# A nanobody interface with R-phycoerythrin subunit beta

The helical surface of R-phycoerythrin subunit beta (CpeB) from Prochlorococcus marinus subsp. pastoris posed a problem of mixed chemistry. Nonpolar side chains, which favor burial, lay among charged ones, which are costly to strip of water unless given a polar partner. A binder had to accommodate both.

The target sequence was: MTVSKSNQILSNDRDLENISNKNIEDIKEFINTANSRLDAIDSITNNSHAIAADAVTAMICENQDSVNTKISLDTTNKMSVCLRDGEIILRIVSYLLISDDESVLSKNCLKDLKNTYLALGVPLKNAIRVFELMRDATISDLKSTVNSMKGEKEFLSDLISNTEFQFERIINLLR

The starting nanobody was: QLQLVESGGGLVQPGGSLRLSCEASGFTFSSYTMTWYRQAPGKQRELVAFISTGGSTNYADSVKGRFTISRDNAKNTVYLQMNSLRPEDTAIYYCATYTWEGYTLFDYWGKGTPVTVSS

Predicted structure:
Amino acid sequence: MTVSKSNQILSNDRDLENISNKNIEDIKEFINTANSRLDAIDSITNNSHAIAADAVTAMICENQDSVNTKISLDTTNKMSVCLRDGEIILRIVSYLLISDDESVLSKNCLKDLKNTYLALGVPLKNAIRVFELMRDATISDLKSTVNSMKGEKEFLSDLISNTEFQFERIINLLR
Amino acid sequence: QLQLVESGGGLVQPGGSLRLSCEASGFTFSSYTMTWYRQAPGKQRELVAFISTGGSTNYADSVKGRFTISRDNAKNTVYLQMNSLRPEDTAIYYCATYTWEGYTLFDYWGKGTPVTVSS
């Protein structure tokens, strides 16, 4: 055993050097991919107000049908609720993308969201649309922050698929 | 005080291209969502595209793959590049903008630019 390994090591000096260099490059690429993934997810948290505000604005844009239509005070109050909850949802999605700790969905945050919106008079169809627009905006943000890395195509695809999955779970709470 | 001025509309043959511009003045452009709507005669106004403050874009299904919205914050201008135009794209195109001050929404609208797609 020991003699066999010693002879293999001595006969493979170039192979050991090449293997060592390849392992270092593999480690560097792994670290760069992990940093890029964390940076992309951190961007969602840092941009949470802008992403949520843009999604509520987009839903309003889709329902605007007159140049002279003014936003009512009641609509403004309802939009404030959707904006605040959107910011919270984006933080929850960011957490799920990092940890996959599903208990956050059942413990505190979103269990009764549908009943809360019904009680407040928030139209469920509009709230669902806001969260769909947040999903799309989040995916766009992820695409813009991911750098070119080894396996980048699969990394970005996996991140997008997980984001779509987490948003679908949250949206289903309102269905 | 805040103004939105659309330009670039006109008559074009089917399959052609136009680039619409909307120049904003009187505010900090980068903090506003910029939107294009259109309204054909006898129809309701419909969303065409918007671009968020963070640069995220969205398109109506009828224009996906053919239209591209973009913004140049240094020039306070939003663009709508319209390719592969069809007669059903004929409409008046409106630029609109929205911004949040805390939890209060403000909106502003341009006067529109006509686009006709006809052989």

All structures and binding outcomes described here were computed predictions, and none was measured experimentally. A script chose the mutations, and each variant was built on the running best and compared with it. Residues are numbered sequentially along each chain, not by an antibody scheme, and every mutation was in the binder.

## CDR1 and the adjoining CDR3

With serine in place of Thr33 and glycine in place of Thr35, both in CDR1, the first variant probably came out behind in the prediction. Neither it nor the starting design could be placed reliably on the target, so no contact explained the difference. The starting design was retained.

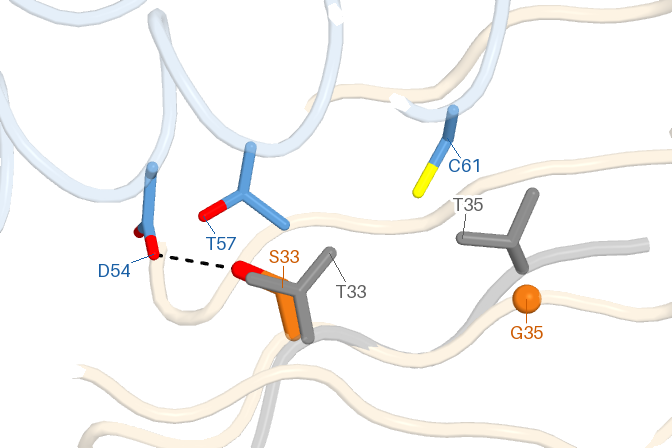
Serine in place of Thr33 and glycine in place of Thr35, with old side chains in gray, new in orange, and target Asp54, Thr57 and Cys61 in blue. Throughout, dashed lines are the polar contacts of just the one model drawn; the text counts only contacts that most of the models share.

Alanine in place of Thr35, on its own, was predicted to improve binding and became the running best. The nanobody now adopted a defined position, although Ala35 made no lasting contact with the target. Removing the branched side chain may have helped neighboring binder residues settle.

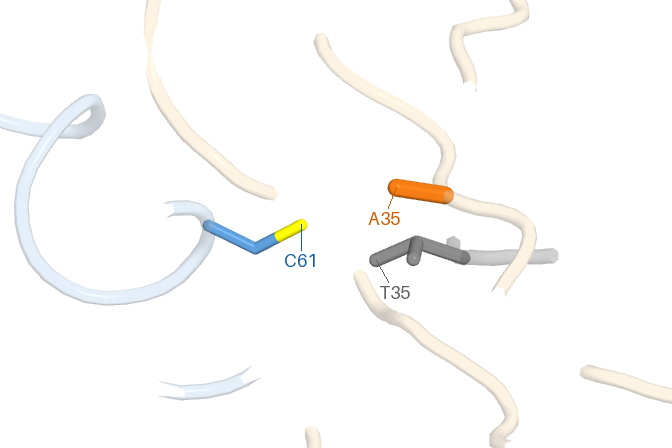
Alanine in place of Thr35, shown with target Cys61.

Glycine in place of Ala35, with glutamine in place of Asp107 in CDR3, left the modelled interaction about as strong as before. Binder Asp107 had grazed target Thr69, Lys70 and Ile71, whereas glutamine grazed only Thr69, and the binder's framework Tyr37 lost its packing against target Gln64. Removing the charge brought no evident benefit in this pairing, which was dropped.

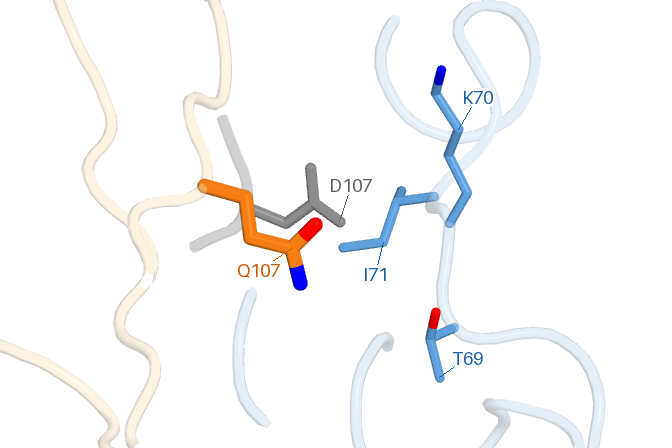
Glutamine in place of Asp107, with target Thr69, Lys70 and Ile71.

Pairing glycine in place of Ala35 with phenylalanine in place of Leu105 came out level in the prediction. The CDR3 leucine had rested against target Thr76, and the larger ring also reached Ile60 and Ile71. Binder Trp100, however, lost its hydrogen bond to the backbone of target Ala53, which may have offset the added packing. Neither mutation was kept.

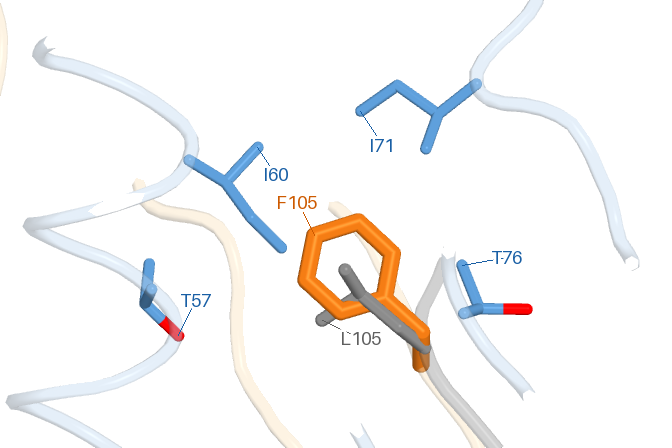
Phenylalanine in place of Leu105, with target Thr57, Ile60, Ile71 and Thr76.

## The CDR2 edge and its CDR1 neighbors

The modelled interface improved with leucine in place of Ser56 in CDR2, and the mutation was carried forward. Serine had made no persistent contact, while leucine lay against target Asp54, Leu133, Asp136 and Ala137, plausibly shielding the nonpolar Leu133 and Ala137 from water. Binder Asp107 also settled against target Ile71, although hydrogen bonds from binder Thr33 to target Asp54 and from binder Trp100 to target Ala53 disappeared.

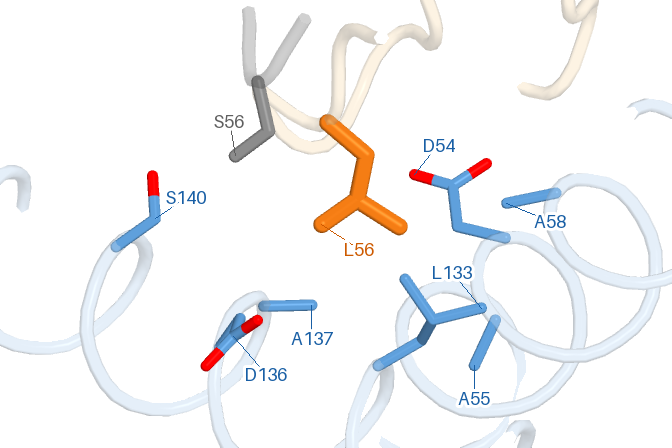
Leucine in place of Ser56, with target residues including Asp54, Leu133, Asp136 and Ala137.

Glycine in place of Ala35, serine in place of Leu56 and arginine in place of Thr104 together left predicted binding essentially unchanged. Serine gave up the leucine's packing and only brushed target Glu62, Arg129 and Leu133, while the CDR3 arginine found no partner. Target Asp54 traded hydrogen bonds with binder Ser52 and Gly54 for bonds with Thr33, possibly compensating. The running best stood.

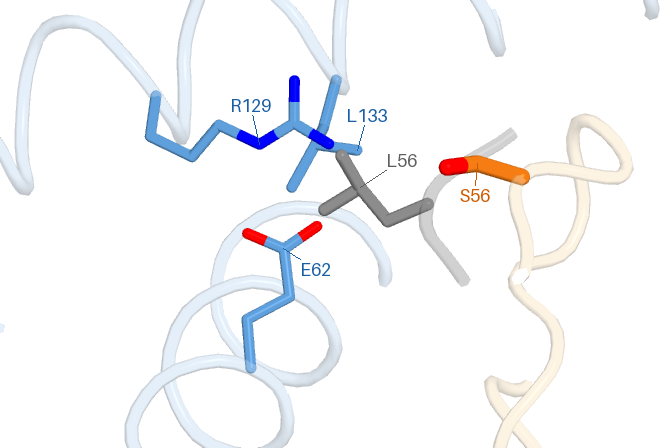
Serine in place of Leu56, with the earlier binder superimposed on the new pose beside target Glu62, Arg129 and Leu133.

A variant with histidine in place of Tyr32, glycine in place of Ala35 and serine in place of Leu56 came out neither ahead nor behind in the prediction, and was set aside. In CDR1, histidine lightly touched target Asp54, which tyrosine had not engaged. Binder Ser56 hydrogen bonded to target Arg129, and binder Tyr37 to target Gln64, so polar contacts may have made up for the lost leucine packing.

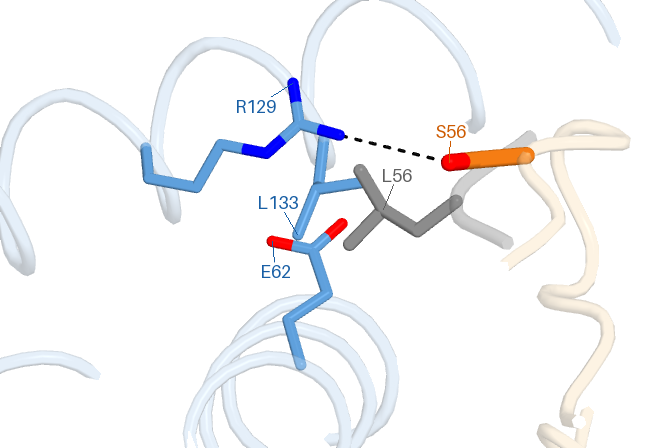
Serine in place of Leu56 near target Glu62, Arg129 and Leu133, with the earlier binder overlaid on the new pose.

With glycine in place of Ala35 as the only mutation, the modelled interaction got stronger, giving a new running best. The deleted methyl group had only skimmed target Cys61, so the effect was presumably indirect. Binder Tyr37 gained a hydrogen bond to target Gln64 and packing against Thr69. Target Asp54 switched from binder Ser52 and Gly54 to Thr33, and binder Asn58 lost its bond to target Glu62. In this arrangement, binder Leu56 retained only glancing contacts.

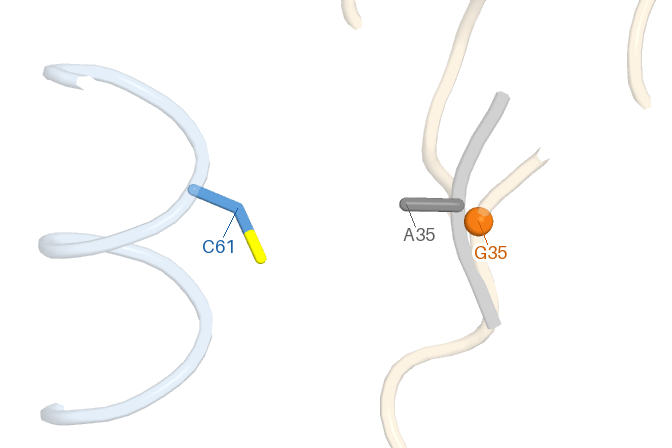
Glycine in place of Ala35, shown with target Cys61.

## The face formed by CDR2 and the base of CDR3

Methionine in place of Phe50, with serine in place of Leu56, was predicted to impair binding severely and was discarded. The CDR2 phenylalanine had covered target Ala58, Cys61 and Glu62, and the variant no longer had a reliable placement at all. Because Ser56 was tolerated in other variants, exchanging a flat ring for a flexible chain was the likelier cause, although that mutation was not tested alone.

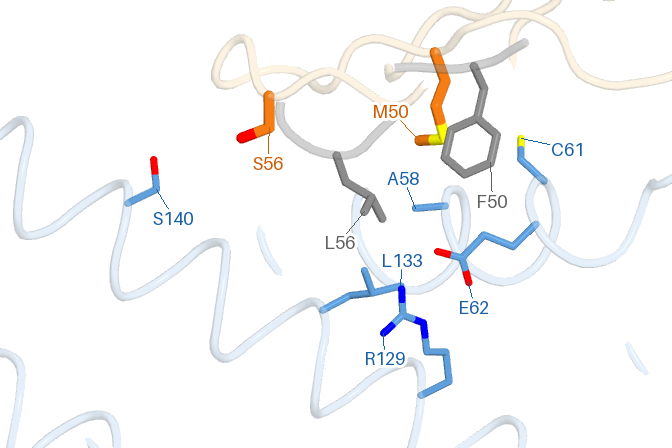
Methionine in place of Phe50 and serine in place of Leu56, with target residues including Ala58, Cys61, Glu62 and Leu133.

The modelled interface deteriorated with serine in place of Leu56 and histidine in place of Tyr98, so the running best remained. The CDR3 tyrosine had hydrogen bonded to target Gln64 and the Thr69 backbone while resting on Ile71. The shorter histidine merely brushed target Thr57, Cys61 and Val67. The nanobody shifted, and its Tyr37 left target Gln64 and Thr69 for Val67, suggesting that the reach of Tyr98 had helped to orient it.

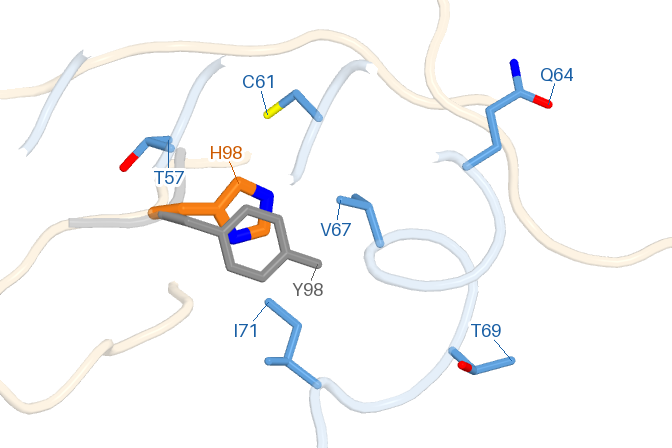
Histidine in place of Tyr98, with target Thr57, Cys61, Gln64, Val67, Thr69 and Ile71.

Serine in place of Leu56, with alanine in place of Thr97 at the base of CDR3, came out slightly ahead in the prediction, and both were kept. Neither new residue held a target contact, so the gain had no direct explanation. Elsewhere, binder Arg45 met target Val67, and binder Ser52 and Gly54 returned to target Asp54, while binder Thr33 and Tyr37 lost hydrogen bonds.

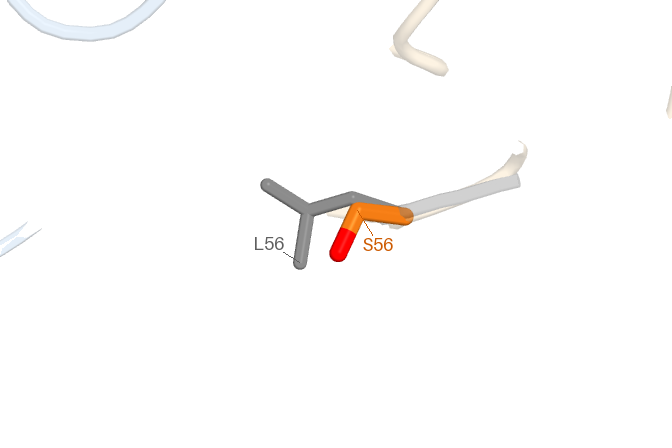
Serine in place of Leu56, with the earlier binder overlaid on the new pose and no target residue near enough to draw.

Tyrosine in place of Ser56 and threonine in place of Ala97 made no appreciable difference to predicted binding and were not adopted. Unlike serine, tyrosine hydrogen bonded to target Glu62 and Arg129 and lay against Glu62 and Leu133. The contacts just gained by binder Arg45, Ser52 and Gly54 were lost, however, so the variant seemed to exchange one set of interactions for another.

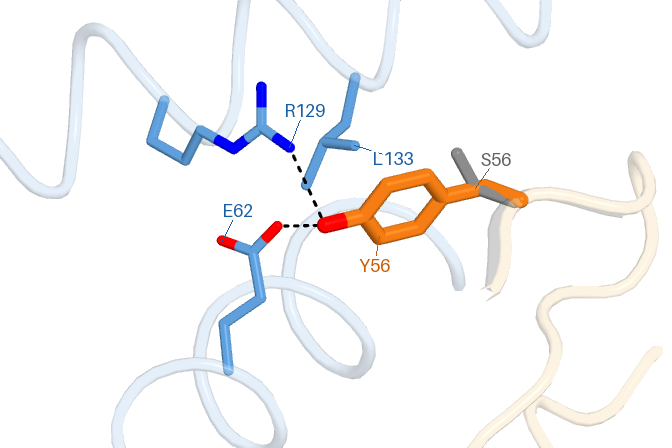
Tyrosine in place of Ser56 beside target Glu62, Arg129 and Leu133, with the earlier binder superimposed on the new pose.

With histidine in place of Thr53 and threonine in place of Ala97, the modelled interaction got weaker, and the pair was dropped. Thr53 in CDR2 had hydrogen bonded to target Asp54 through both backbone and side chain. Histidine kept the backbone bond but reached toward target Ala137 and bonded to Asp141. The nanobody moved, separating its Thr33 from target Thr57 and its Phe50 from target Ala58. A compact hydroxyl probably suited this carboxylate better than a bulky ring.

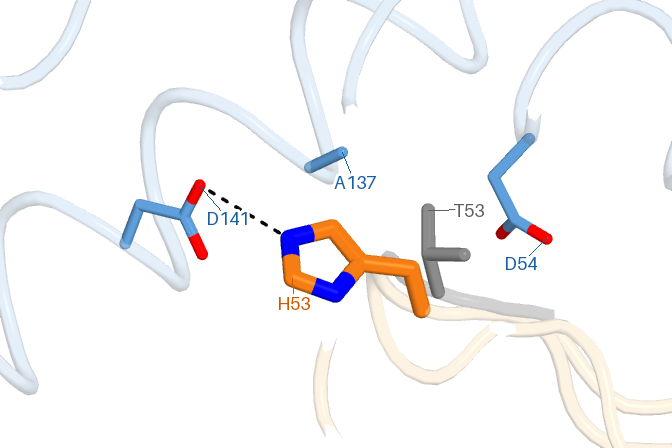
Histidine in place of Thr53 with target Asp54, Ala137 and Asp141, the earlier binder overlaid on the new pose.

## The CDR3 flank and the CDR2 surface

The next variant carried serine in place of Phe27, alanine in place of Gly35, valine in place of Ser52, glutamate in place of Asp107 and histidine in place of Tyr108. It was predicted to improve binding and became the running best. Aspartate had packed only against target Ile71, whereas the longer glutamate also lay along Lys70 and hydrogen bonded to the Ile71 backbone. Valine preserved serine's packing against target Asp54, and the other mutated residues held no target contact. Glutamate beside a lysine was a plausible contributor, but no mutation could be credited individually.

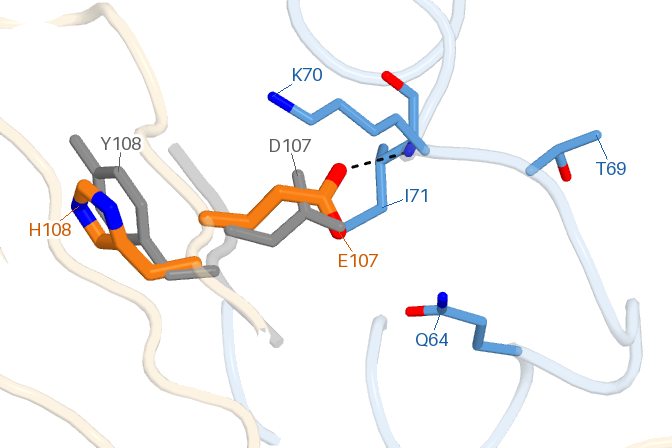
Glutamate in place of Asp107 and histidine in place of Tyr108, with target Gln64, Thr69, Lys70 and Ile71.

Valine in place of Tyr98 and isoleucine in place of Glu107 came out behind in the prediction and were not retained. Tyrosine had spanned target Thr57, Cys61 and Ile71, while valine reached only Thr57. Isoleucine, whose side chain cannot hydrogen bond, left target Lys70 and Ile71 for Val67. The disturbance appeared to spread through CDR3, as Trp100 lost its packing against target Met79 and Tyr103 its bond to target Glu87.

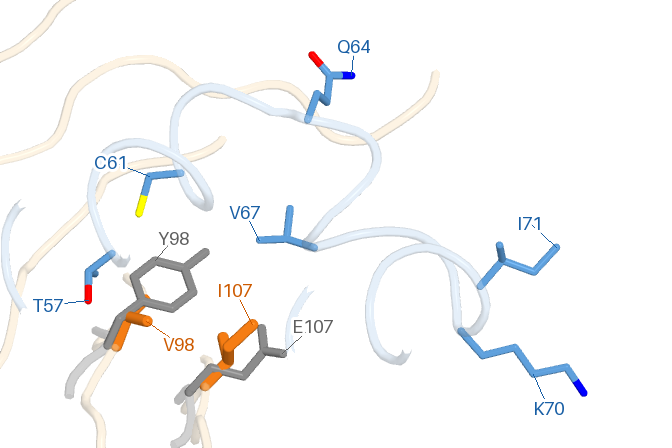
Valine in place of Tyr98 and isoleucine in place of Glu107, with target residues including Thr57, Cys61, Val67, Lys70 and Ile71.

The modelled interface improved slightly with tryptophan in place of Phe50, leucine in place of Ser56 and glutamate in place of Thr104, all of which were kept. Tryptophan preserved the ring contacts with target Ala58, Cys61 and Glu62, extended to Leu133 and donated a hydrogen bond to Glu62. Leucine added packing against target Asp136 and Ala137, while position 104 stayed out of contact. The binder's framework also engaged target Cys61 through Tyr37 and Leu47. Either CDR2 mutation could have contributed to the small gain.

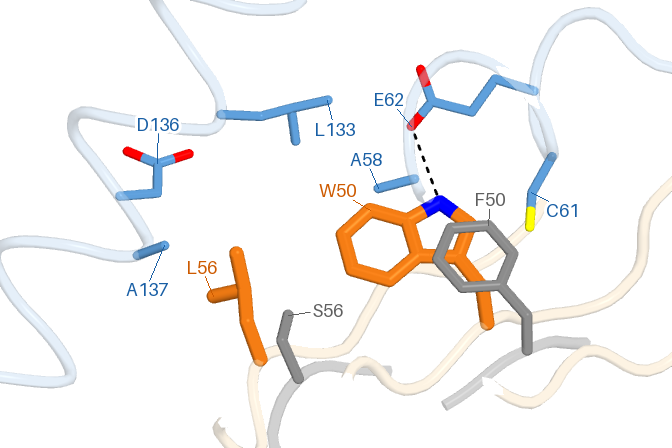
Tryptophan in place of Phe50 and leucine in place of Ser56, with target Ala58, Cys61, Glu62, Leu133, Asp136 and Ala137.

## The interface as a whole

That variant was the overall best, coming out far ahead of the starting design in the prediction, with a confidently modelled interface.

Its sequence was: QLQLVESGGGLVQPGGSLRLSCEASGSTFSSYTMAWYRQAPGKQRELVAWIVTGGLTNYADSVKGRFTISRDNAKNTVYLQMNSLRPEDTAIYYCAAYTWEGYELFEHWGKGTPVTVSS

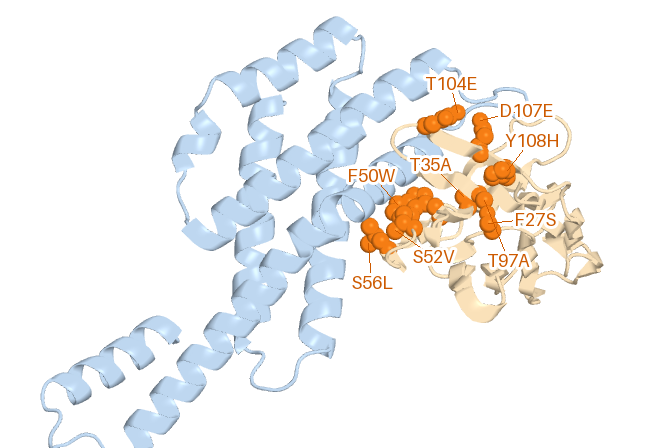
The final complex, with the target in pale blue, the binder in pale orange and side chains that differ from the start as orange spheres.

The predictions favored large aromatic side chains over the target helix bearing Thr57, Ala58 and Cys61: phenylalanine or tryptophan at binder position 50, and tyrosine at 98. Binder Trp100 and Tyr103 extended this coverage toward target Met79, Leu83 and Arg84, and framework Tyr37, Arg45, Leu47 and Trp109 lined the target from Cys61 to Val67, although none of these was tested by mutation.

Around that center, the favored design gave polar groups suitable partners. Binder Thr53 and the Gly54 backbone bonded to target Asp54, binder Trp50 and Asn58 to target Glu62, and binder Glu107 to the target backbone beside Lys70. Binder position 35 did best with alanine or glycine, whereas the value of leucine at 56 depended on context.

The predictions disfavored variants with a flexible chain at position 50, a smaller residue at 98, a bulky ring at 53 or a nonpolar residue at 107, though each was tried only alongside another mutation. They also gave no consistent reward for new contacts made at the expense of existing ones.